Edits to a minibinder against a HicA family toxin

The starting design was a 94-residue minibinder set against a bacterial HicA family toxin from a type II toxin-antitoxin system.

Target: MPHQHLRTLSQLFAHPTSHNIHWRDVIHLFNTLGGTTEQTKHDHLKVKFTDREMTFPIPRGSGSTLQSDHEISAIRRFLKECGFAPSEPSA

Starting design: MLSLKDFRVEVELRPLPKGRAEIRIRARVGDRILNLVAEMSRKDLGEALYANLAAAIYTLGFADRSVEEIDELVRRIMKNYKGVVDEIEASPSQ

A model of the two together, with the target as the first chain:
């Protein structure tokens, strides 16, 4: 089970894109990374990590899979931006 | 073309008040730099470190590597921090 998150990351970054990525696994990954997640009343998932925040529309229930390459690309971009989050301006 | 052999990482692990812990990761490959700070419950520190290292490798551009190769690299890095991880995870929560 220590490989659950590596499997999720592998799927998120796979080429060609995977159509078997469950939102539940993505939520679990974000929480494990140290992010916070909140599912709103209108089937949106709000994710906050460091100083970054993003909102994803998701189907009702976290058992659904990611529906499009756009969702996958948005997650990849968010993960990259969280890793390059702004630091204090340098001198 | 960048190689996994060029991946460099420094990890700092600290206990925080109220049963929390902090991970700082400074990773680089070539001109790409990642600076990451994450906070979680102490009991989750090892799992959080694994996940954050794996995510760093993927986001720095190594998504074309096998799962086995990335797992092996992450486990090798974690070996250097096992004592500190175990100590923080065993610390009393307050």
């Amino acid at each position: 089970m220590p490989h659950q998150h590596l499997r999720t990351l592998s799927q998120l970054f796979a080429h060609p894109t995977s159509h078997n990525i469950h939102w539940r696994d993505v939520i679990h990954l974000f929480n494990t990374l140290g992010g916070t997640t909140e599912q709103t009343k209108h089937d949106h998932l709000k994710v906050k990590f460091t100083d970054r925040e993003m909102t994803f529309p998701i189907p009702r229930g976290s058992g659904s899979t990611l529906q499009s390459d756009h969702e996958i690309s948005a997650i990849r971009r968010f993960l990259k931006e969280c890793g390059f989050a702004p630091s204090e301006p340098s001198a | 073309m960048l190689s996994l052999k060029d991946f460099r990482v420094e990890v700092e692990l600290r206990p925080l008040p109220k049963g929390r812990a902090e991970i700082r990761i400074r990773a680089r490959v070539g001109d790409r730099i990642l600076n990451l700070v994450a906070e979680m419950s102490r009991k989750d520190l090892g799992e959080a470190l694994y996940a954050n290292l794996a995510a760093a490798i993927y986001t720095l551009g190594f998504a074309d590597r096998s799962v086995e190769e990335i797992d092996e690299l992450v486990r090798r890095i974690m070996k250097n921090y096992k004592g500190v991880v175990d100590e923080i995870e065993a610390s009393p929560s307050q």

The binder's first helix lay across a largely hydrophobic surface, with Y58 against target L6, L9, S10 and F13, and E47 hydrogen-bonded to target H5. Its second helix also covered target L6, while its third strand met target F49 and formed a backbone hydrogen bond from N35 to target G83. All structures and binding effects were predicted in silico, not measured. Each mutant was built on, and compared with, the best design so far, and all edits were to the binder.

1. Modeling suggested that, with L to T at position 36 and T to Q at position 59, the binder lost much of its affinity. L36 had rested on target F49, and T59 on target L79 and K80. The mutant could not be placed reliably. A smaller, polar residue at 36 and a longer, polar one at 59 may both have suited these greasy contacts poorly.

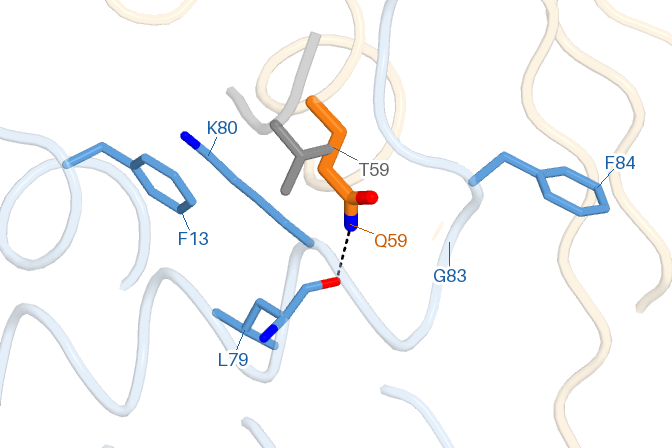
T to Q at position 59 near target L79, K80 and F84, with the old side chain gray, the new one orange and target residues blue. Dashes in these pictures mark polar contacts in a single prediction; only those that persist from model to model count as bonds in the text.

2. The reading on A to E at position 55 with Y to S at position 58 was a large probable loss in predicted affinity. A55 had faced target L9, beside the broad contact made by Y58. No dependable complex emerged, plausibly because the pair put a charge against a leucine and removed the ring covering the neighboring surface.

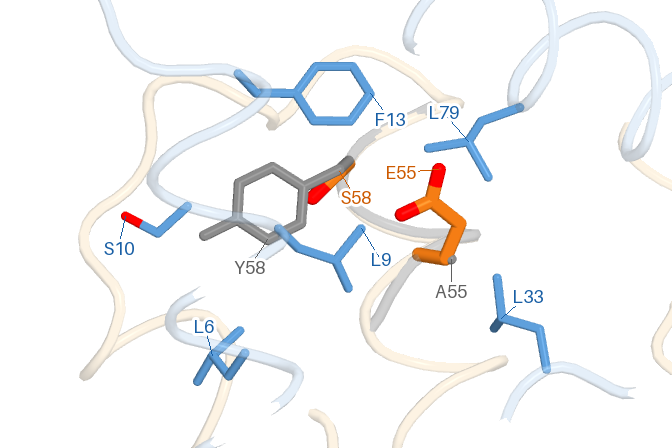
Y to S at 58 and A to E at 55, laid onto the earlier pose, near target L6, L9, S10 and F13.

3. V to T at position 37 with T to V at position 59 was a predicted gain for binding. Strand position 37 only grazed the target before and after. V59 kept the contacts with target L79 and K80 and added F84. Swapping a hydroxyl for a methyl probably suited this nonpolar spot, although neither edit was tested alone. Both were carried forward.

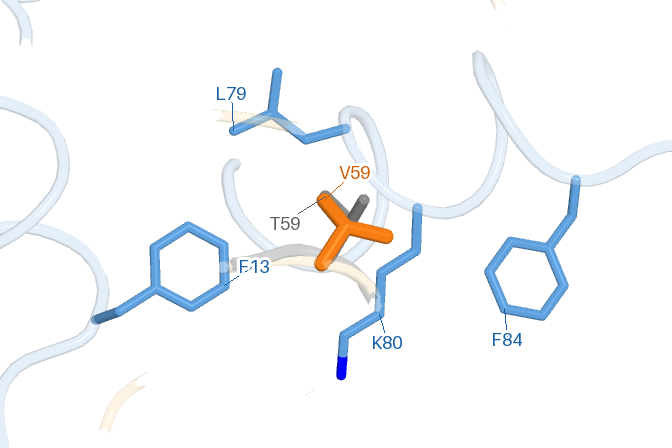
T to V at position 59 beside target F13, L79, K80 and F84.

4. For A to N at position 48 with Y to I at position 50, the computed verdict was strongly destabilizing for binding. A48 had only brushed target T32, whereas Y50 had lain against target P2 and L6. The mutant had no reliable pose. Isoleucine may have lacked the reach of tyrosine, but a cost from N48 could not be excluded.

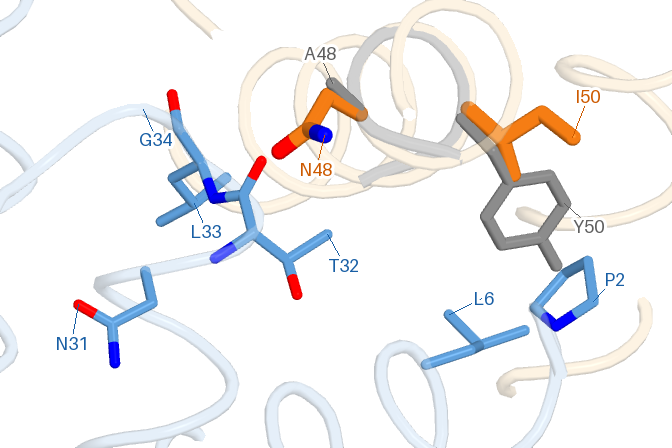
Y to I at 50 and A to N at 48, laid onto the earlier pose, near target P2, L6 and T32.

5. Upon A to T at position 48 and D to H at position 71, modeling suggested a sharp drop in affinity. T48 skimmed target T32, L33 and G34, and H71, on the second helix, met target P2 and H3 instead of L6. The binder shifted, gaining hydrogen bonds elsewhere but losing the bond from E47 to target H5 and the contact of L34 with target F84. The new contacts apparently did not compensate.

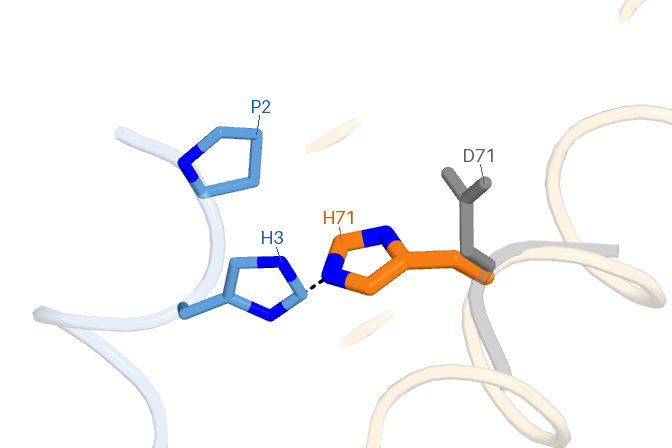
D to H at position 71 near target P2 and H3, with the old binder laid onto the new pose.

6. N to P at position 35 with A to L at position 55 probably made no real difference to predicted affinity. Proline, which has no backbone NH, lost the hydrogen bond to target G83. L55 reached beyond target L9 to F13, L33 and F84, while V59 lost target L79. Better filling may have offset the lost bond. Neither edit was kept.

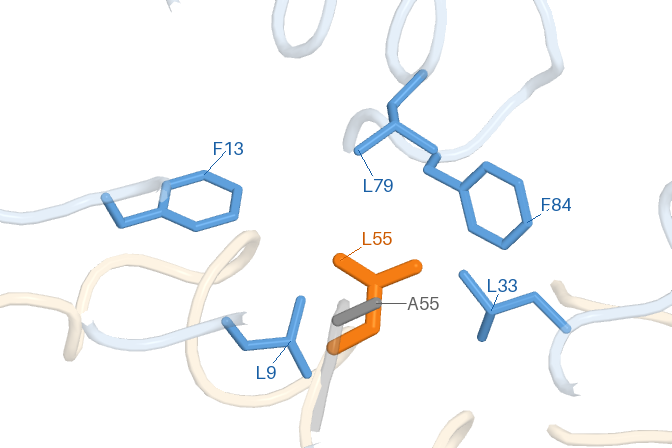
A to L at position 55 among target L9, F13, L33, L79 and F84.

7. E to L at position 39 with Y to F at position 50 was a large predicted loss for binding. Strand position 39 stayed marginal, but F50 held no stable contact where tyrosine had met target P2 and L6. The binder moved toward target P86 and S87, and E47 left target H5 and T32. The tyrosine hydroxyl may have mattered, though the contacts did not show how.

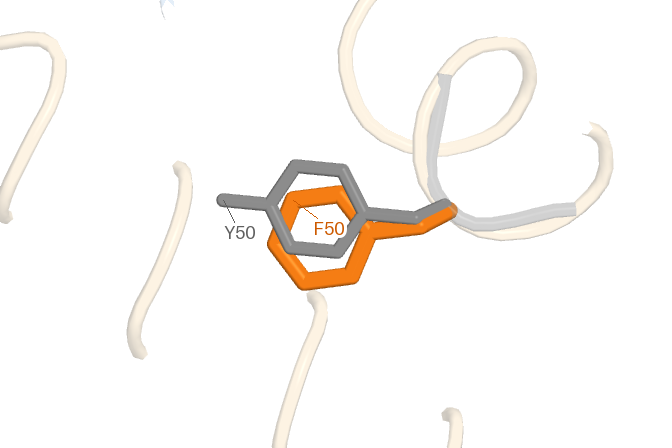
Y to F at position 50, with the old binder laid onto the new pose and no target residue close enough to draw.

8. The combination of L to I at position 34 and V to H at position 59 was computed to destabilize binding severely. L34, on the third strand, had lain over target G83 and F84, and V59 against target L79, K80 and F84. No trustworthy pose was found. A polar ring may have fitted badly where valine sat, and isoleucine's earlier branch may also have disturbed the fit around F84.

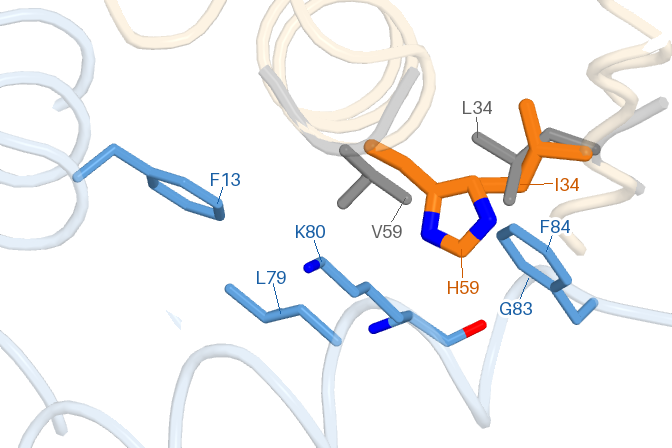
V to H at 59 and L to I at 34, laid onto the earlier pose, near target L79, K80, G83 and F84.

9. Modeling suggested that E to N at position 47 with Y to E at position 58 cost the binder much of its affinity. The complex became too uncertain to describe. The shorter asparagine may not have reached target H5 as E47 had, and glutamate offered a charge to the leucines and phenylalanine that Y58 had covered.

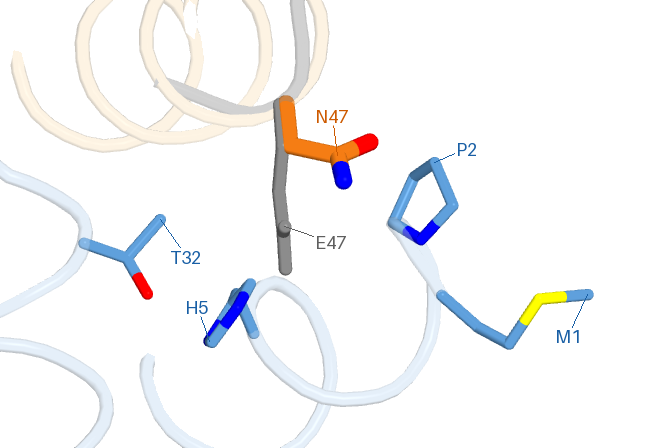
E to N at position 47, laid onto the earlier pose, near target H5 and T32.

10. The reading on N to S at position 52 with A to Y at position 55 was a probable gain in predicted affinity. S52 gave up the hydrogen bond to the backbone of target L33. Y55, however, extended from target L9 to L33, F49 and L79, and hydrogen-bonded to the backbone of L79 and G83. Tyrosine seemed to fill a hydrophobic pocket while satisfying its polar edge. Binder L36 also gained contact with target F49, A51 with H5, and E47 a hydrogen bond to H28, while V59 lost L79. Both edits were carried forward, their separate shares unknown.

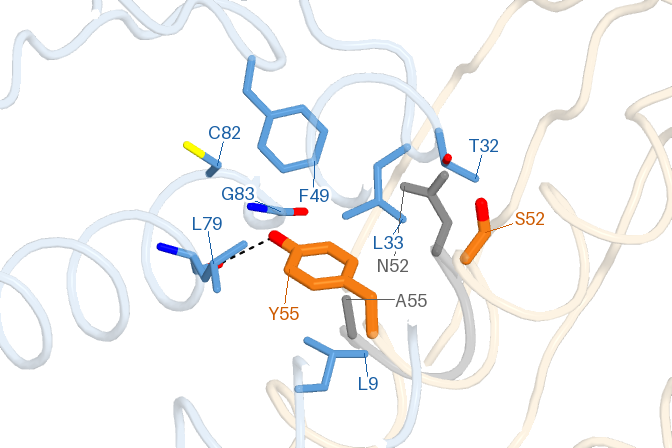
A to Y at 55 and N to S at 52 among target L9, L33, F49, L79 and G83.

11. L to N at position 34 with V to N at position 67 was a heavy predicted loss for binding. N34 only grazed target G83 and F84, which leucine had covered. N67, on the second helix, still met target L6, but D71 no longer did. Both edits placed an amide against nonpolar surface, probably shedding bound water for little return.

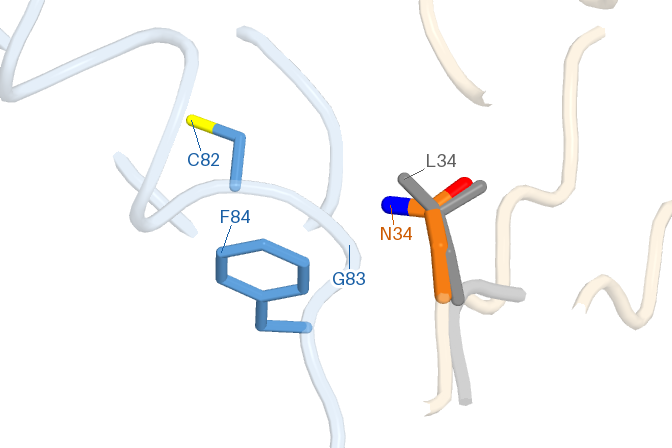
L to N at position 34 beside target C82, G83 and F84.

12. For Y to I at position 55 with R to H at position 75, the computed verdict was destabilizing for binding. I55 kept target L9 and L79 but lost L33, F49 and the hydrogen bonds to the target backbone. H75 lost only a glancing contact with target M1. The less completely filled pocket was thus the likelier cause, although other contacts also rearranged.

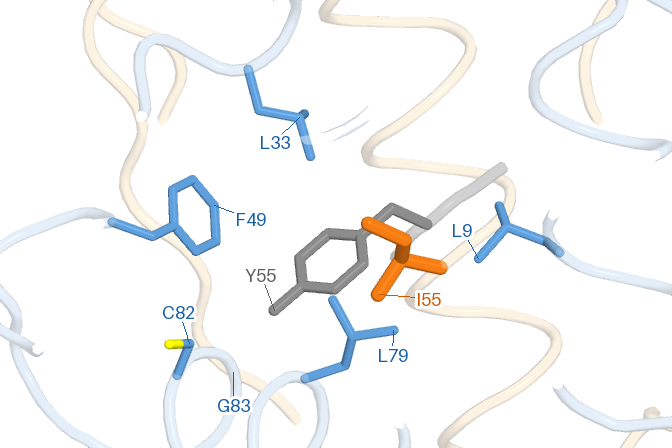
Y to I at position 55 among target L9, L33, F49, L79 and G83.

13. Upon Y to W at position 58 and R to K at position 75, modeling suggested a large loss of affinity. No reliable pose remained. Since R75 had hardly engaged the target, the bulkier tryptophan was the likelier cause, suggesting that the surface from target L6 to F13 required a particular shape as well as an aromatic ring.

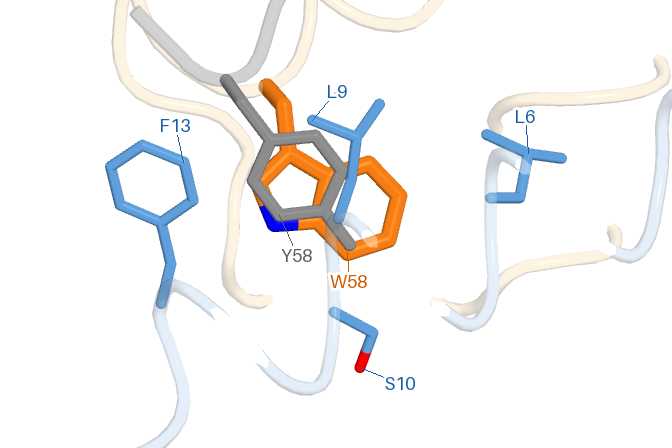
Y to W at position 58 near target L6, L9, S10 and F13.

14. A to L at position 38 with Y to G at position 50 probably lowered predicted affinity a great deal. Glycine, a poor helix former, gave up the tyrosine's contacts with target H3 and L6. The binder slid toward target S87 and P89, with strand residue L38 now meeting target F84 instead of skirting L33 and G34. Binder L36 lost target F49, and Y55 lost L33.

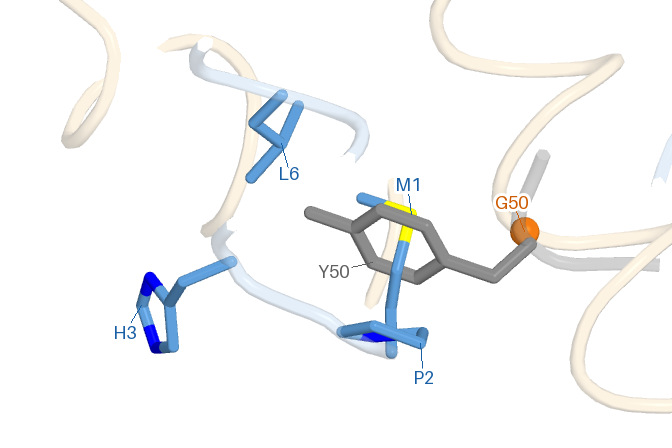
Y to G at position 50 near target M1, P2, H3 and L6.

15. A to W at position 51 with Y to L at position 55 was a large predicted loss for binding, and left the pose unresolved. A51 had sat against target H5, perhaps with no room for tryptophan. Leucine could not reproduce the hydrogen bonds of Y55, but it had been tolerated in mutant 6, which pointed to crowding at 51 as an added cost.

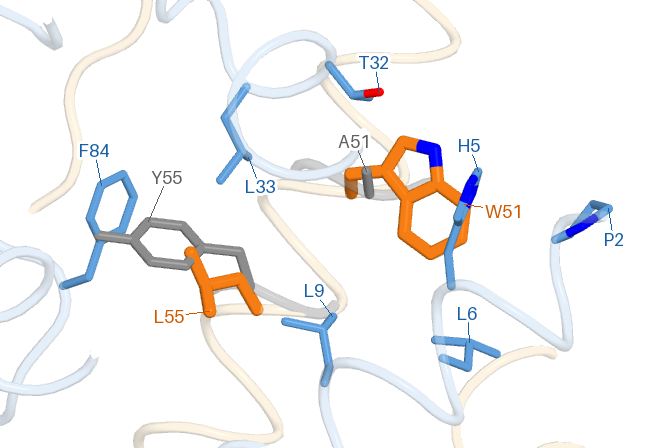
Y to L at 55 and A to W at 51, laid onto the earlier pose, near target H5, L9 and L33.

16. The pairing of E to D at position 47 and L to E at position 60 was computed to be strongly destabilizing for binding. Aspartate kept the charge but lost the hydrogen bonds to target H5 and H28, presumably for lack of length. E60 gave up the leucine's hydrophobic contact with target F84. Either loss could have dominated.

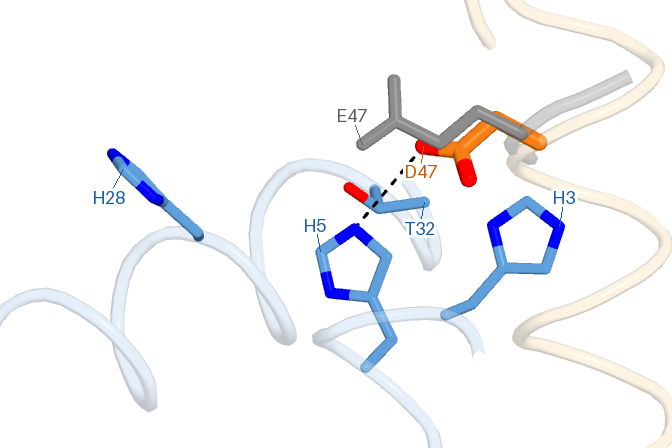
E to D at position 47 near target H3, H5, H28 and T32.

17. Modeling suggested that, with E to K at position 47 and Y to N at position 58, affinity fell steeply. Lysine reversed the charge and made no bonds to the target histidines, while N58 retained only target L9 from the tyrosine's footprint. With both anchors apparently weakened, the binder shifted toward target A85, P86 and S87.

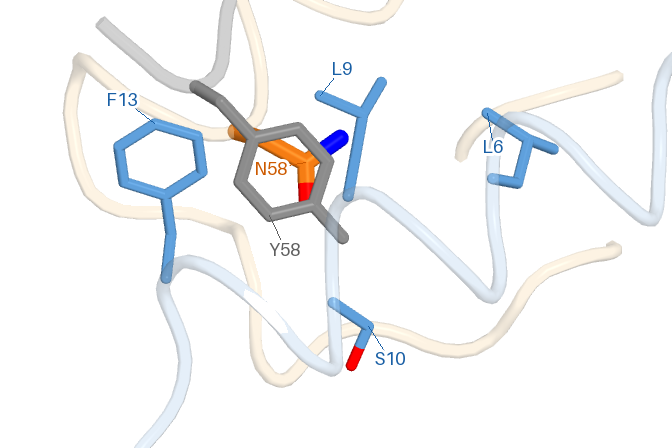
Y to N at position 58 near target L6, L9, S10 and F13.

The best design overall was mutant 10, which combined V to T at position 37, N to S at 52, A to Y at 55 and T to V at 59. It was predicted to bind far better than the starting design, with a confidently modeled interface.

Final design: MLSLKDFRVEVELRPLPKGRAEIRIRARVGDRILNLTAEMSRKDLGEALYASLAYAIYVLGFADRSVEEIDELVRRIMKNYKGVVDEIEASPSQ

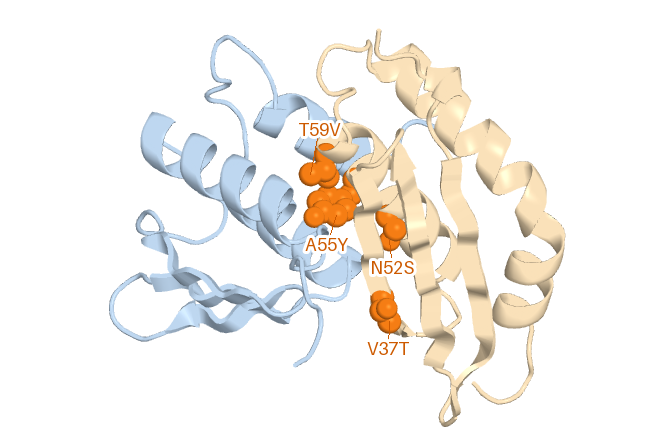
The whole final complex, with the target pale blue, the binder pale orange and side chains that differ from the start as orange spheres.

The predictions favored an interface carried by the binder's first helix, though paired edits left each position's role an inference. They favored tyrosine at 55, filling the pocket of target L9, L33, F49 and L79 and bonding to the backbone, and tyrosines at 58, over target L6 to F13, and at 50, by target H3 and L6. Glutamate at 47 had the length and charge to engage target H5 and H28, with a small residue nearby at 51. Around these, the models favored nonpolar side chains: valine at 59 and leucines at 34 and 60 against target F84, leucine at 36 against F49, and valine at 67 against L6. The predictions argued against polar or charged replacements at these nonpolar contacts, extra bulk at 51 or 58, and trading the tyrosines or glutamate even for close chemical relatives.